# Reading a Binder Against SecB, One Edit at a Time

The target is SecB, the preprotein translocase subunit from Planococcaceae, a bacterial chaperone that helps deliver proteins for export. The binder is a 67-residue miniprotein. Every structure and outcome here is computed, a prediction of interface quality with no experiment behind it.

Target sequence: MKDPVIKFKGYSIQQMIYQKVDSKEGSPSSKLNLSCGISEDMKFGKIIITVEFINSEVQILLTVEGLFDVKGVESKESIEEFLTVNGTAIVYPYVRSIMSMVSSLDSNNAIILPTINTTNFID

Starting design: DKFEFRIRLSIVVERFEDEDGEKVAIIRVRRIDKNGKEKTLELETNLSNKDAYRLGFRLLKELRRMQ

This is the structural model for those sequences.
Amino acid sequence: MKDPVIKFKGYSIQQMIYQKVDSKEGSPSSKLNLSCGISEDMKFGKIIITVEFINSEVQILLTVEGLFDVKGVESKESIEEFLTVNGTAIVYPYVRSIMSMVSSLDSNNAIILPTINTTNFID
Amino acid sequence: DKFEFRIRLSIVVERFEDEDGEKVAIIRVRRIDKNGKEKTLELETNLSNKDAYRLGFRLLKELRRMQ
């Protein structure tokens, strides 16, 4: 019998928090949680990935949910295995991309124009 | 639609300096199956964040096989 066929329907951001941390301490850490869900009629699958990243400057929390159509169903266990591996492989790169983009939004490379002496313009 | 969540997986990487000033990480992985049964592994490593996550995913696979 063939493996289930999953079709990615898209992802949505369920939560996104970017927050400056005032201080100091706490060890830098990161956390990834993954949940795999299956609808009662076994026609839909869902992958939820939450990533938390904390260092001395920022705390980022991101939760992304991916939805899938499922066909070729044998059992919930078969869907679960296939979706956890293959569904995660589809959704996780989006999570990486979003984390990379969010972490780069706060730039120390802002252009700081020099002060100018406008009295030199009117001589 | 209502979804039944049957597997939950977690990887935590926490970084610190040991007494000798070396940067180390603790990797903690956790798997909860459909029956609520939990399995965990924890280890200390000096791997980079990327390699620590890569190891964490491998450890999650090993937890699954230890049933």
């Amino acid at each position: 019998m063939k493996d289930p066929v999953i079709k990615f329907k898209g992802y949505s951001i369920q939560q996104m928090i970017y927050q400056k941390v005032d201080s100091k301490e706490g060890s830098p850490s990161s956390k990834l949680n993954l949940s795999c869900g299956i609808s009662e009629d076994m026609k839909f699958g869902k992958i939820i990935i939450t990533v938390e990243f904390i260092n001395s400057e920022v705390q980022i929390l991101l939760t992304v949910e991916g939805l899938f159509d499922v066909k070729g169903v044998e059992s919930k266990e078969s869907i679960e295995e296939f979706l956890t591996v293959n569904g995660t492989a589809i959704v996780y790169p989006y999570v990486r991309s979003i984390m990379s983009m969010v972490s780069s939004l706060d730039s120390n490379n802002a252009i700081i124009l020099p002060t100018i002496n406008t009295t030199n313009f009117i001589d | 639609d209502k979804f039944e969540f049957r597997i939950r997986l977690s990887i935590v990487v926490e970084r610190f300096e040991d007494e000798d000033g070396e940067k180390v990480a603790i990797i903690r992985v956790r798997r909860i199956d459909k029956n609520g049964k939990e399995k965990t592994l924890e280890l200390e490593t000096n791997l980079s964040n990327k390699d620590a996550y890569r190891l964490g995913f491998r450890l999650l696979k090993e937890l699954r096989r230890m049933q």

The starting design lays its first strand along a target strand, pairing backbone to backbone from target Ile38 down to Pro28 as the binder's numbering rises from Glu4 to Arg15. At one end, binder Phe3 packs on target Phe44 and its neighbors, while Phe5 covers Ser35 to Gly37, Lys46 and Ile48. Binder Glu4 and Arg6 form salt bridges with target Lys76 and Glu80. Near the other end, the binder's first helix adds Tyr53, which contacts target Ser30. Each trial below changes the best design so far, called the parent.

## Trial 1: R8Q + R15S + N49H

This edit scored far above the parent and became the new parent. On the helix, Asn49 had no steady target contact, whereas His49 packed on target Pro28, Ser29 and Ser30 and hydrogen-bonded to Ser30. Ser15 kept its backbone pairing with Pro28 but lost a backbone hydrogen bond to Ser27. Position 8 lay lightly against Leu34 and Ser35 before and after. The new histidine contacts probably helped, though the three changes were not separated.

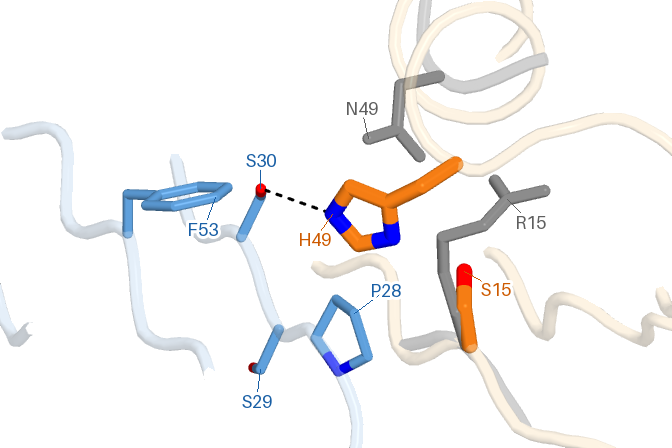
R15S and N49H near target Pro28, Ser29, Ser30 and Phe53, with old side chains gray, new ones orange and target residues blue. The close-ups each come from a single predicted structure, whose polar contacts are dashed; the text follows the consensus of the predictions, so the two can differ.

## Trial 2: V13P + H49Y + R64Q

The result fell far below the parent, which stayed in place. Val13 had paired backbone to backbone with target Ser30; Pro13 packed on Ser29, Ser30 and Lys31 without that pairing. The binder's pose shifted, and Ser15 lost its pairing with Pro28. Tyr49 only grazed Ser30, and Gln64 made slight contacts with Glu77, Glu80 and Glu81. A likely contributor is that proline has no backbone N–H to offer a neighboring strand.

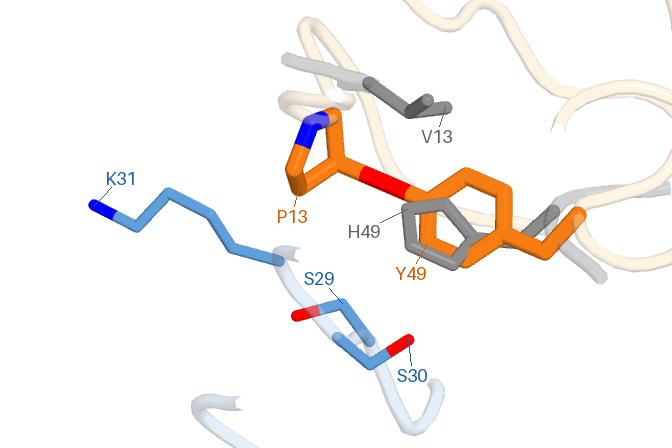
H49Y and V13P near target Ser29, Ser30 and Lys31, with the old binder laid onto the new pose.

## Trial 3: L9I + Y53L + F57Q

This edit scored level with the parent, which was kept. Ile9 held the backbone pairing and packing at target Leu34 and also reached Phe121. Leu53 still packed on Ser30, exchanging Leu32 for Pro114. Phe57 had packed on Leu32; Gln57 instead hydrogen-bonded to the backbone of Thr115 and Asn117 and packed on Ile116. The exchanged contacts may roughly have offset one another.

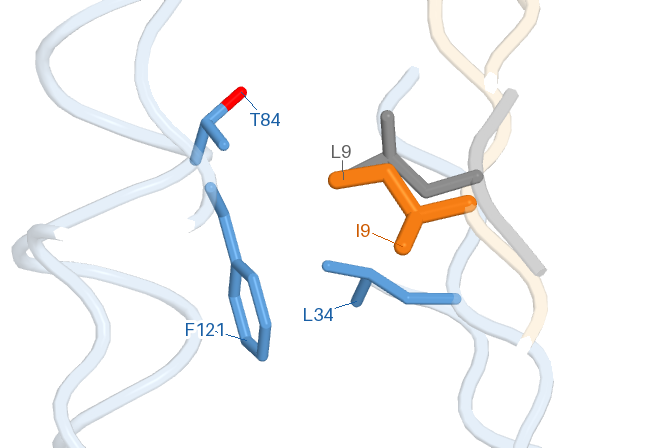
L9I beside target Leu34, Thr84 and Phe121.

## Trial 4: I7Y + V12S + H49Y

The score came out below the parent, so nothing was carried forward. Tyr7 gained contacts with target Leu34, Glu80 and Thr84, including a hydrogen bond to Thr84, and kept its place at Cys36. Elsewhere, Phe5 lost its packing on Gly37 and Ile48, and Tyr49 kept the hydrogen bond to Ser30 but not the packing around it. Ser12 still packed on Lys31. The larger Tyr7 may have gained its contacts at its neighbors' expense.

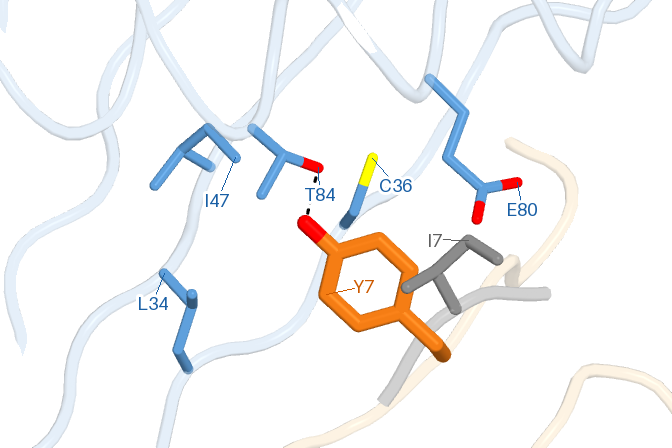
I7Y near target Leu34, Cys36, Ile47, Glu80 and Thr84.

## Trial 5: F5L + V12T + H49V

This edit also scored below the parent, which remained unchanged. Phe5 had packed across target Ser35, Cys36, Gly37, Lys46 and Ile48; Leu5 made only light contact with the first three. Thr12 rested loosely on Ser30 and Lys31, and Val49 lost all steady contact, including the hydrogen bond to Ser30. Together, these smaller side chains probably left the interface thinner, but the trial cannot say which loss mattered most.

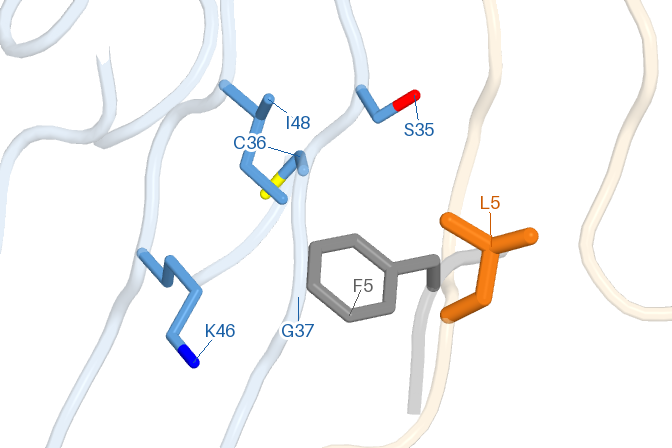
F5L near target Ser35, Cys36, Gly37, Lys46 and Ile48.

## Trial 6: E4D + L9Q + S10G

The outcome matched the parent, which was retained. Asp4 preserved both the backbone pairing with target Ile38 and the salt bridge with Lys76. Gln9 kept the pairing and packing at Leu34. Gly10 touched Leu32 and Asn33 only lightly, where Ser10 had packed on Asn33. Binder Arg30 and Lys34 gained polar contacts with Asn33 and Glu77. The level score fits an interface whose main contacts at positions 4 and 9 survived.

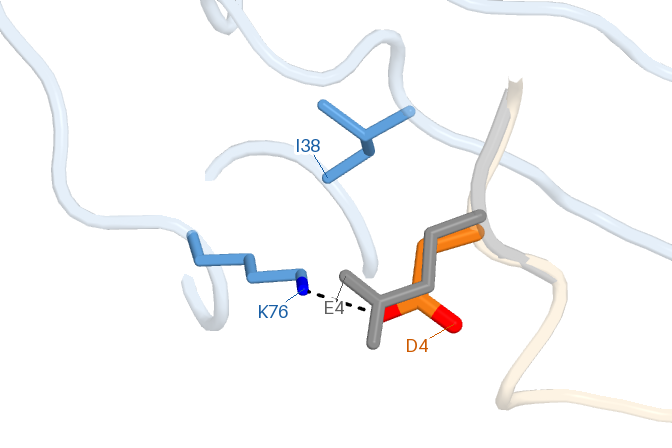
E4D near target Ile38 and Lys76.

## Trial 7: D1N + F3S + R6Q

This edit scored far below the parent and was not carried forward. Phe3 had packed on target Ile38, Ser39, Phe44, Gly45 and Lys46; Ser3 had no steady contact. Arg6 had formed salt bridges with Glu77 and Glu80, while Gln6 paired through its backbone with Ile38 instead. The pose shifted, Phe5 moved onto Ile38, Ser39 and Phe44, and Glu4 lost its salt bridge with Lys76. Losing both a large aromatic and a positive charge probably hurt, but their shares are unknown.

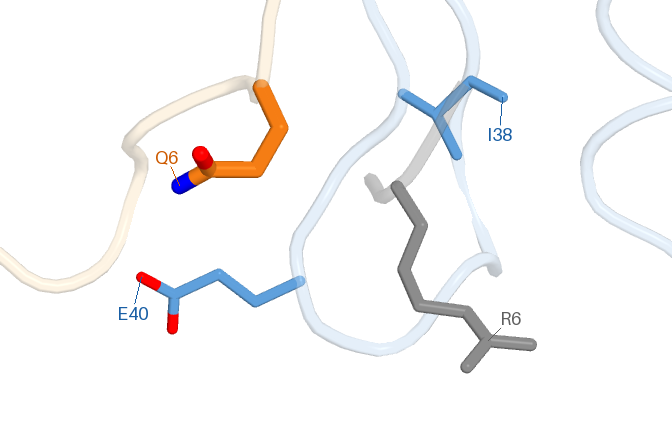
R6Q near target Ile38 and Glu40, with the old binder laid onto the new pose.

## Trial 8: F3Y + L9H + I11T

The design dropped far below the parent, which stayed. Tyr3 kept only its packing on target Phe44. His9 paired with Cys36 rather than Leu34, and Thr11 with Leu34 rather than Leu32, so the strand had slid along its partner. His9 also packed on Glu80 and Thr84 and hydrogen-bonded to Thr84. Replacing two greasy side chains with more polar ones may have favored the slide, though the trial does not isolate either.

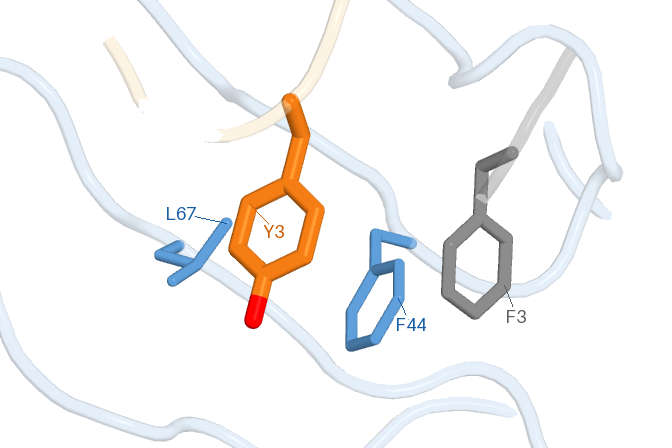
F3Y near target Phe44 and Leu67, with the old binder laid onto the new pose.

## Trial 9: F3Y + R64A

This edit scored level with the parent, which was kept. Tyr3 packed on the same target residues as Phe3: Ile38, Ser39, Phe44, Gly45 and Lys46. Position 64 had no steady contact with either side chain, and Lys2 lost its packing on Glu40. Tyrosine retains phenylalanine's aromatic ring, which probably explains the tolerance here. It also suggests that F3Y alone was not what sank Trial 8.

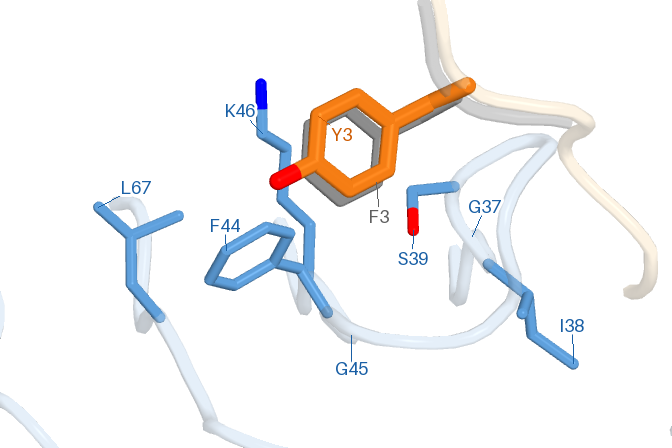
F3Y near target Gly37, Ile38, Ser39, Phe44, Gly45, Lys46 and Leu67.

## Trial 10: Q8V + R31Y + H49L

The score was far below the parent, and the parent stood. Val8 gained backbone pairing with target Leu34 and packed on Leu34, Cys36 and Thr84, where Gln8 had made only light contact. Position 31 had no steady contact before or after. Leu49 gave up Pro28, Ser29 and Ser30 for Phe53. Leucine's side chain cannot replace histidine's hydrogen bond to Ser30, but the listed contacts do not fully explain so large a drop.

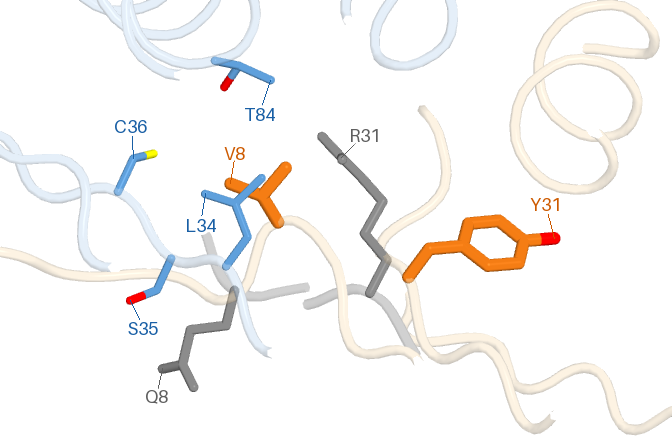
Q8V and R31Y near target Leu34, Ser35, Cys36 and Thr84.

## Trial 11: F3W + E4Q

This edit finished level with the parent, which carried on. Trp3 kept every contact of Phe3 and added target Gly37. Gln4 held the backbone pairing with Ile38 and exchanged the salt bridge with Lys76 for a hydrogen bond. The level result is consistent with one aromatic standing in for another, and with a neutral polar side chain being acceptable beside Lys76.

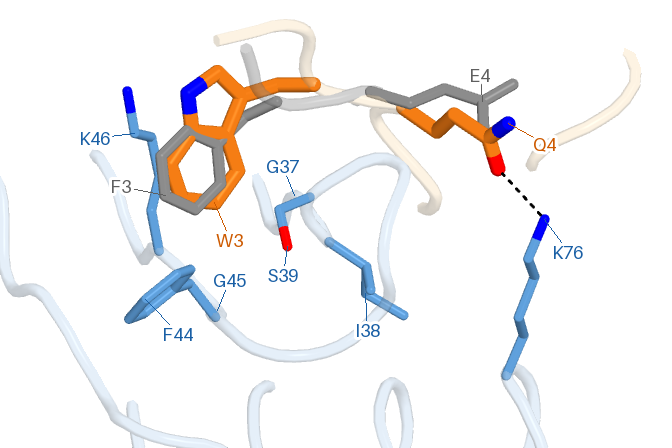
F3W and E4Q near target Gly37, Ile38, Ser39, Phe44, Gly45, Lys46 and Lys76.

## Trial 12: L9T + R64Y

The result was far below the parent, so the edit was dropped. Thr9 kept the backbone pairing with target Leu34 but not the packing on it. Tyr64 made only slight contact with Glu81, while Phe3 gained packing on Leu67. Threonine is smaller than the leucine, isoleucine or glutamine that had packed on Leu34, which may be part of the reason. The contacts alone do not account for the size of the fall.

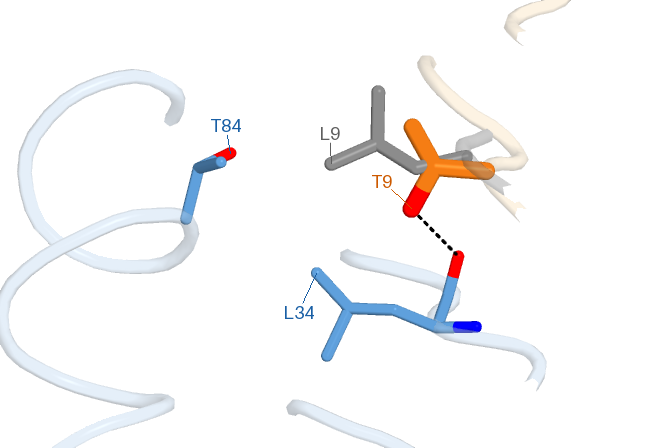
L9T near target Leu34 and Thr84.

## Trial 13: F5I + R6F

This edit scored above the parent and became the new parent. Ile5 kept target Ser35 and Cys36 but gave up Gly37, Lys46 and Ile48. Arg6 had formed salt bridges with Glu77 and Glu80; Phe6 packed instead on Cys36, Gly37, Ile38, Glu80 and Leu83. Binder Lys34 gained a salt bridge with Glu80. The broader nonpolar contact from Phe6 may have outweighed the lost charges, but the two changes were tested only together.

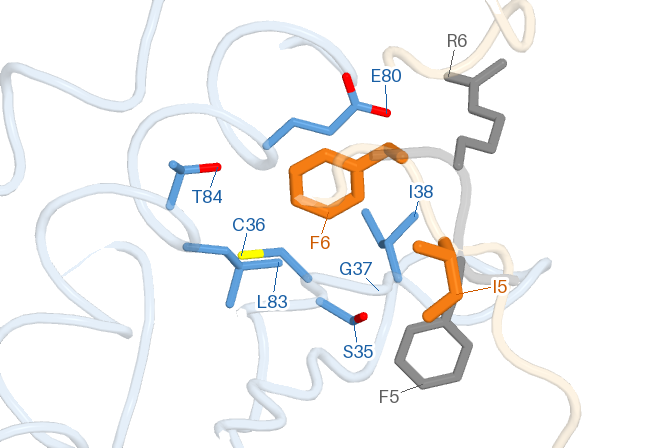
R6F and F5I near target Ser35, Cys36, Gly37, Ile38, Glu80, Leu83 and Thr84.

## Trial 14: D1N + E4K + F16Y

The score was level with the parent, which was kept. Asn1 packed on target Phe44, where Asp1 had no steady contact. Lys4 lost the salt bridge with Lys76, as expected between two positive charges, yet held the backbone pairing with Ile38. Position 16 lightly touched Ser27 either way. On the helix, Tyr53 and Phe57 lost contacts with Leu113 and Pro114. The retained pairing may help explain why position 4 tolerated the change.

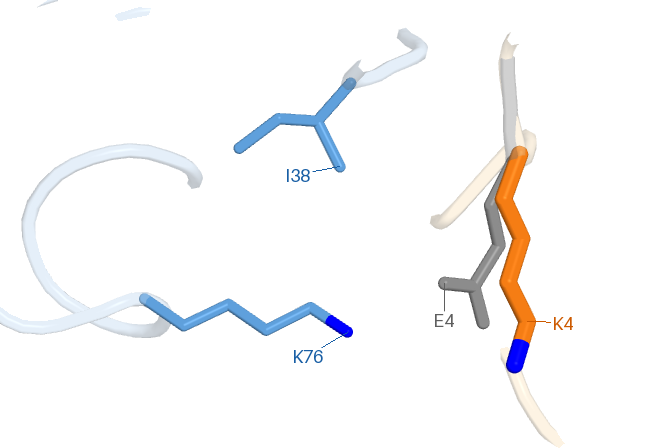
E4K near target Ile38 and Lys76.

## Trial 15: S10T + E42Q

This edit, too, scored level with the parent, which remained in place. Ser10 had packed on target Asn33; Thr10 hydrogen-bonded to Asn33 and packed on Lys31. Position 42 had no steady target contact in either form. Serine and threonine both carry a hydroxyl group, so the change at position 10 was chemically modest.

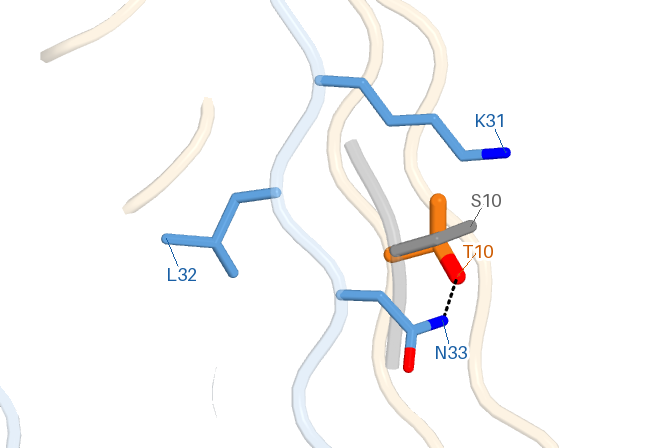
S10T near target Lys31, Leu32 and Asn33.

## Trial 16: D1N + K50I + Y53I

The design scored above the parent and replaced it. Asn1 packed on target Phe44, and Ile50 made light contact with Ile112 and Pro114, where Lys50 had no steady contact. Ile53 kept Ser30, Leu32 and Pro114 but lost Leu113. His49 added packing on Phe53, while Ser15 lost its backbone hydrogen bond to Ser27. Two more nonpolar side chains beside a largely nonpolar patch may have helped, though no single change can be credited.

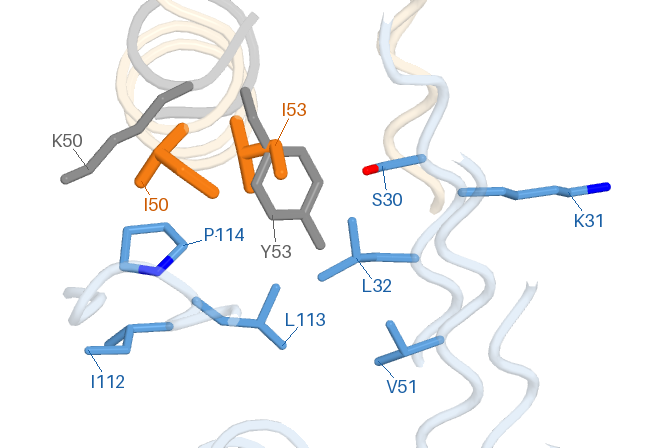
Y53I and K50I near target Ser30, Lys31, Leu32, Val51, Ile112, Leu113 and Pro114.

## The final design

The design from Trial 16 is the overall best, scoring far above the starting design.

Final design: NKFEIFIQLSIVVESFEDEDGEKVAIIRVRRIDKNGKEKTLELETNLSHIDAIRLGFRLLKELRRMQ

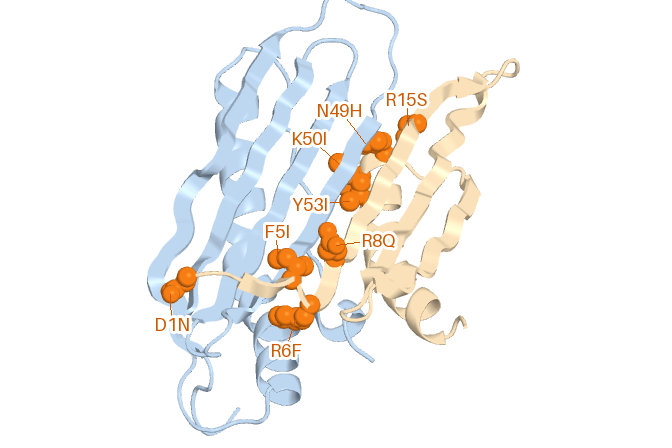
The whole final complex, with the target pale blue, the binder pale orange and the side chains that differ from the start shown as orange spheres.

## What this target wants from a binder

The predictions favor a strand that pairs with target residues Pro28 to Ile38, backed by a helix that packs beside it. Proline at position 13 is best avoided, since it removes a pairing, although it was tested only alongside other edits.

At position 3, the predictions favor a large aromatic over target Phe44: Phe, Tyr and Trp all held up in at least one trial, while Ser came with a collapse. Position 9 favors a side chain big enough to pack on Leu34. Leu, Ile and Gln sufficed, while Thr and His appeared in designs that fell far. Position 6 did best as Phe, tested together with Ile5.

On the helix, His49 is the side chain to keep near Ser30. Tyr, Val and Leu there all accompanied lower scores, but always with other changes. Nonpolar residues at 50 and 53 look favorable beside Pro114, with the same caution.

Positions 4 and 10 appear forgiving. Asp, Gln and Lys at 4, and Gly and Thr at 10, all left the score level, so the salt bridge with Lys76 seems dispensable. The broader lesson is that new contacts do not guarantee a better prediction: Tyr7 and Val8 both gained them in designs that scored lower.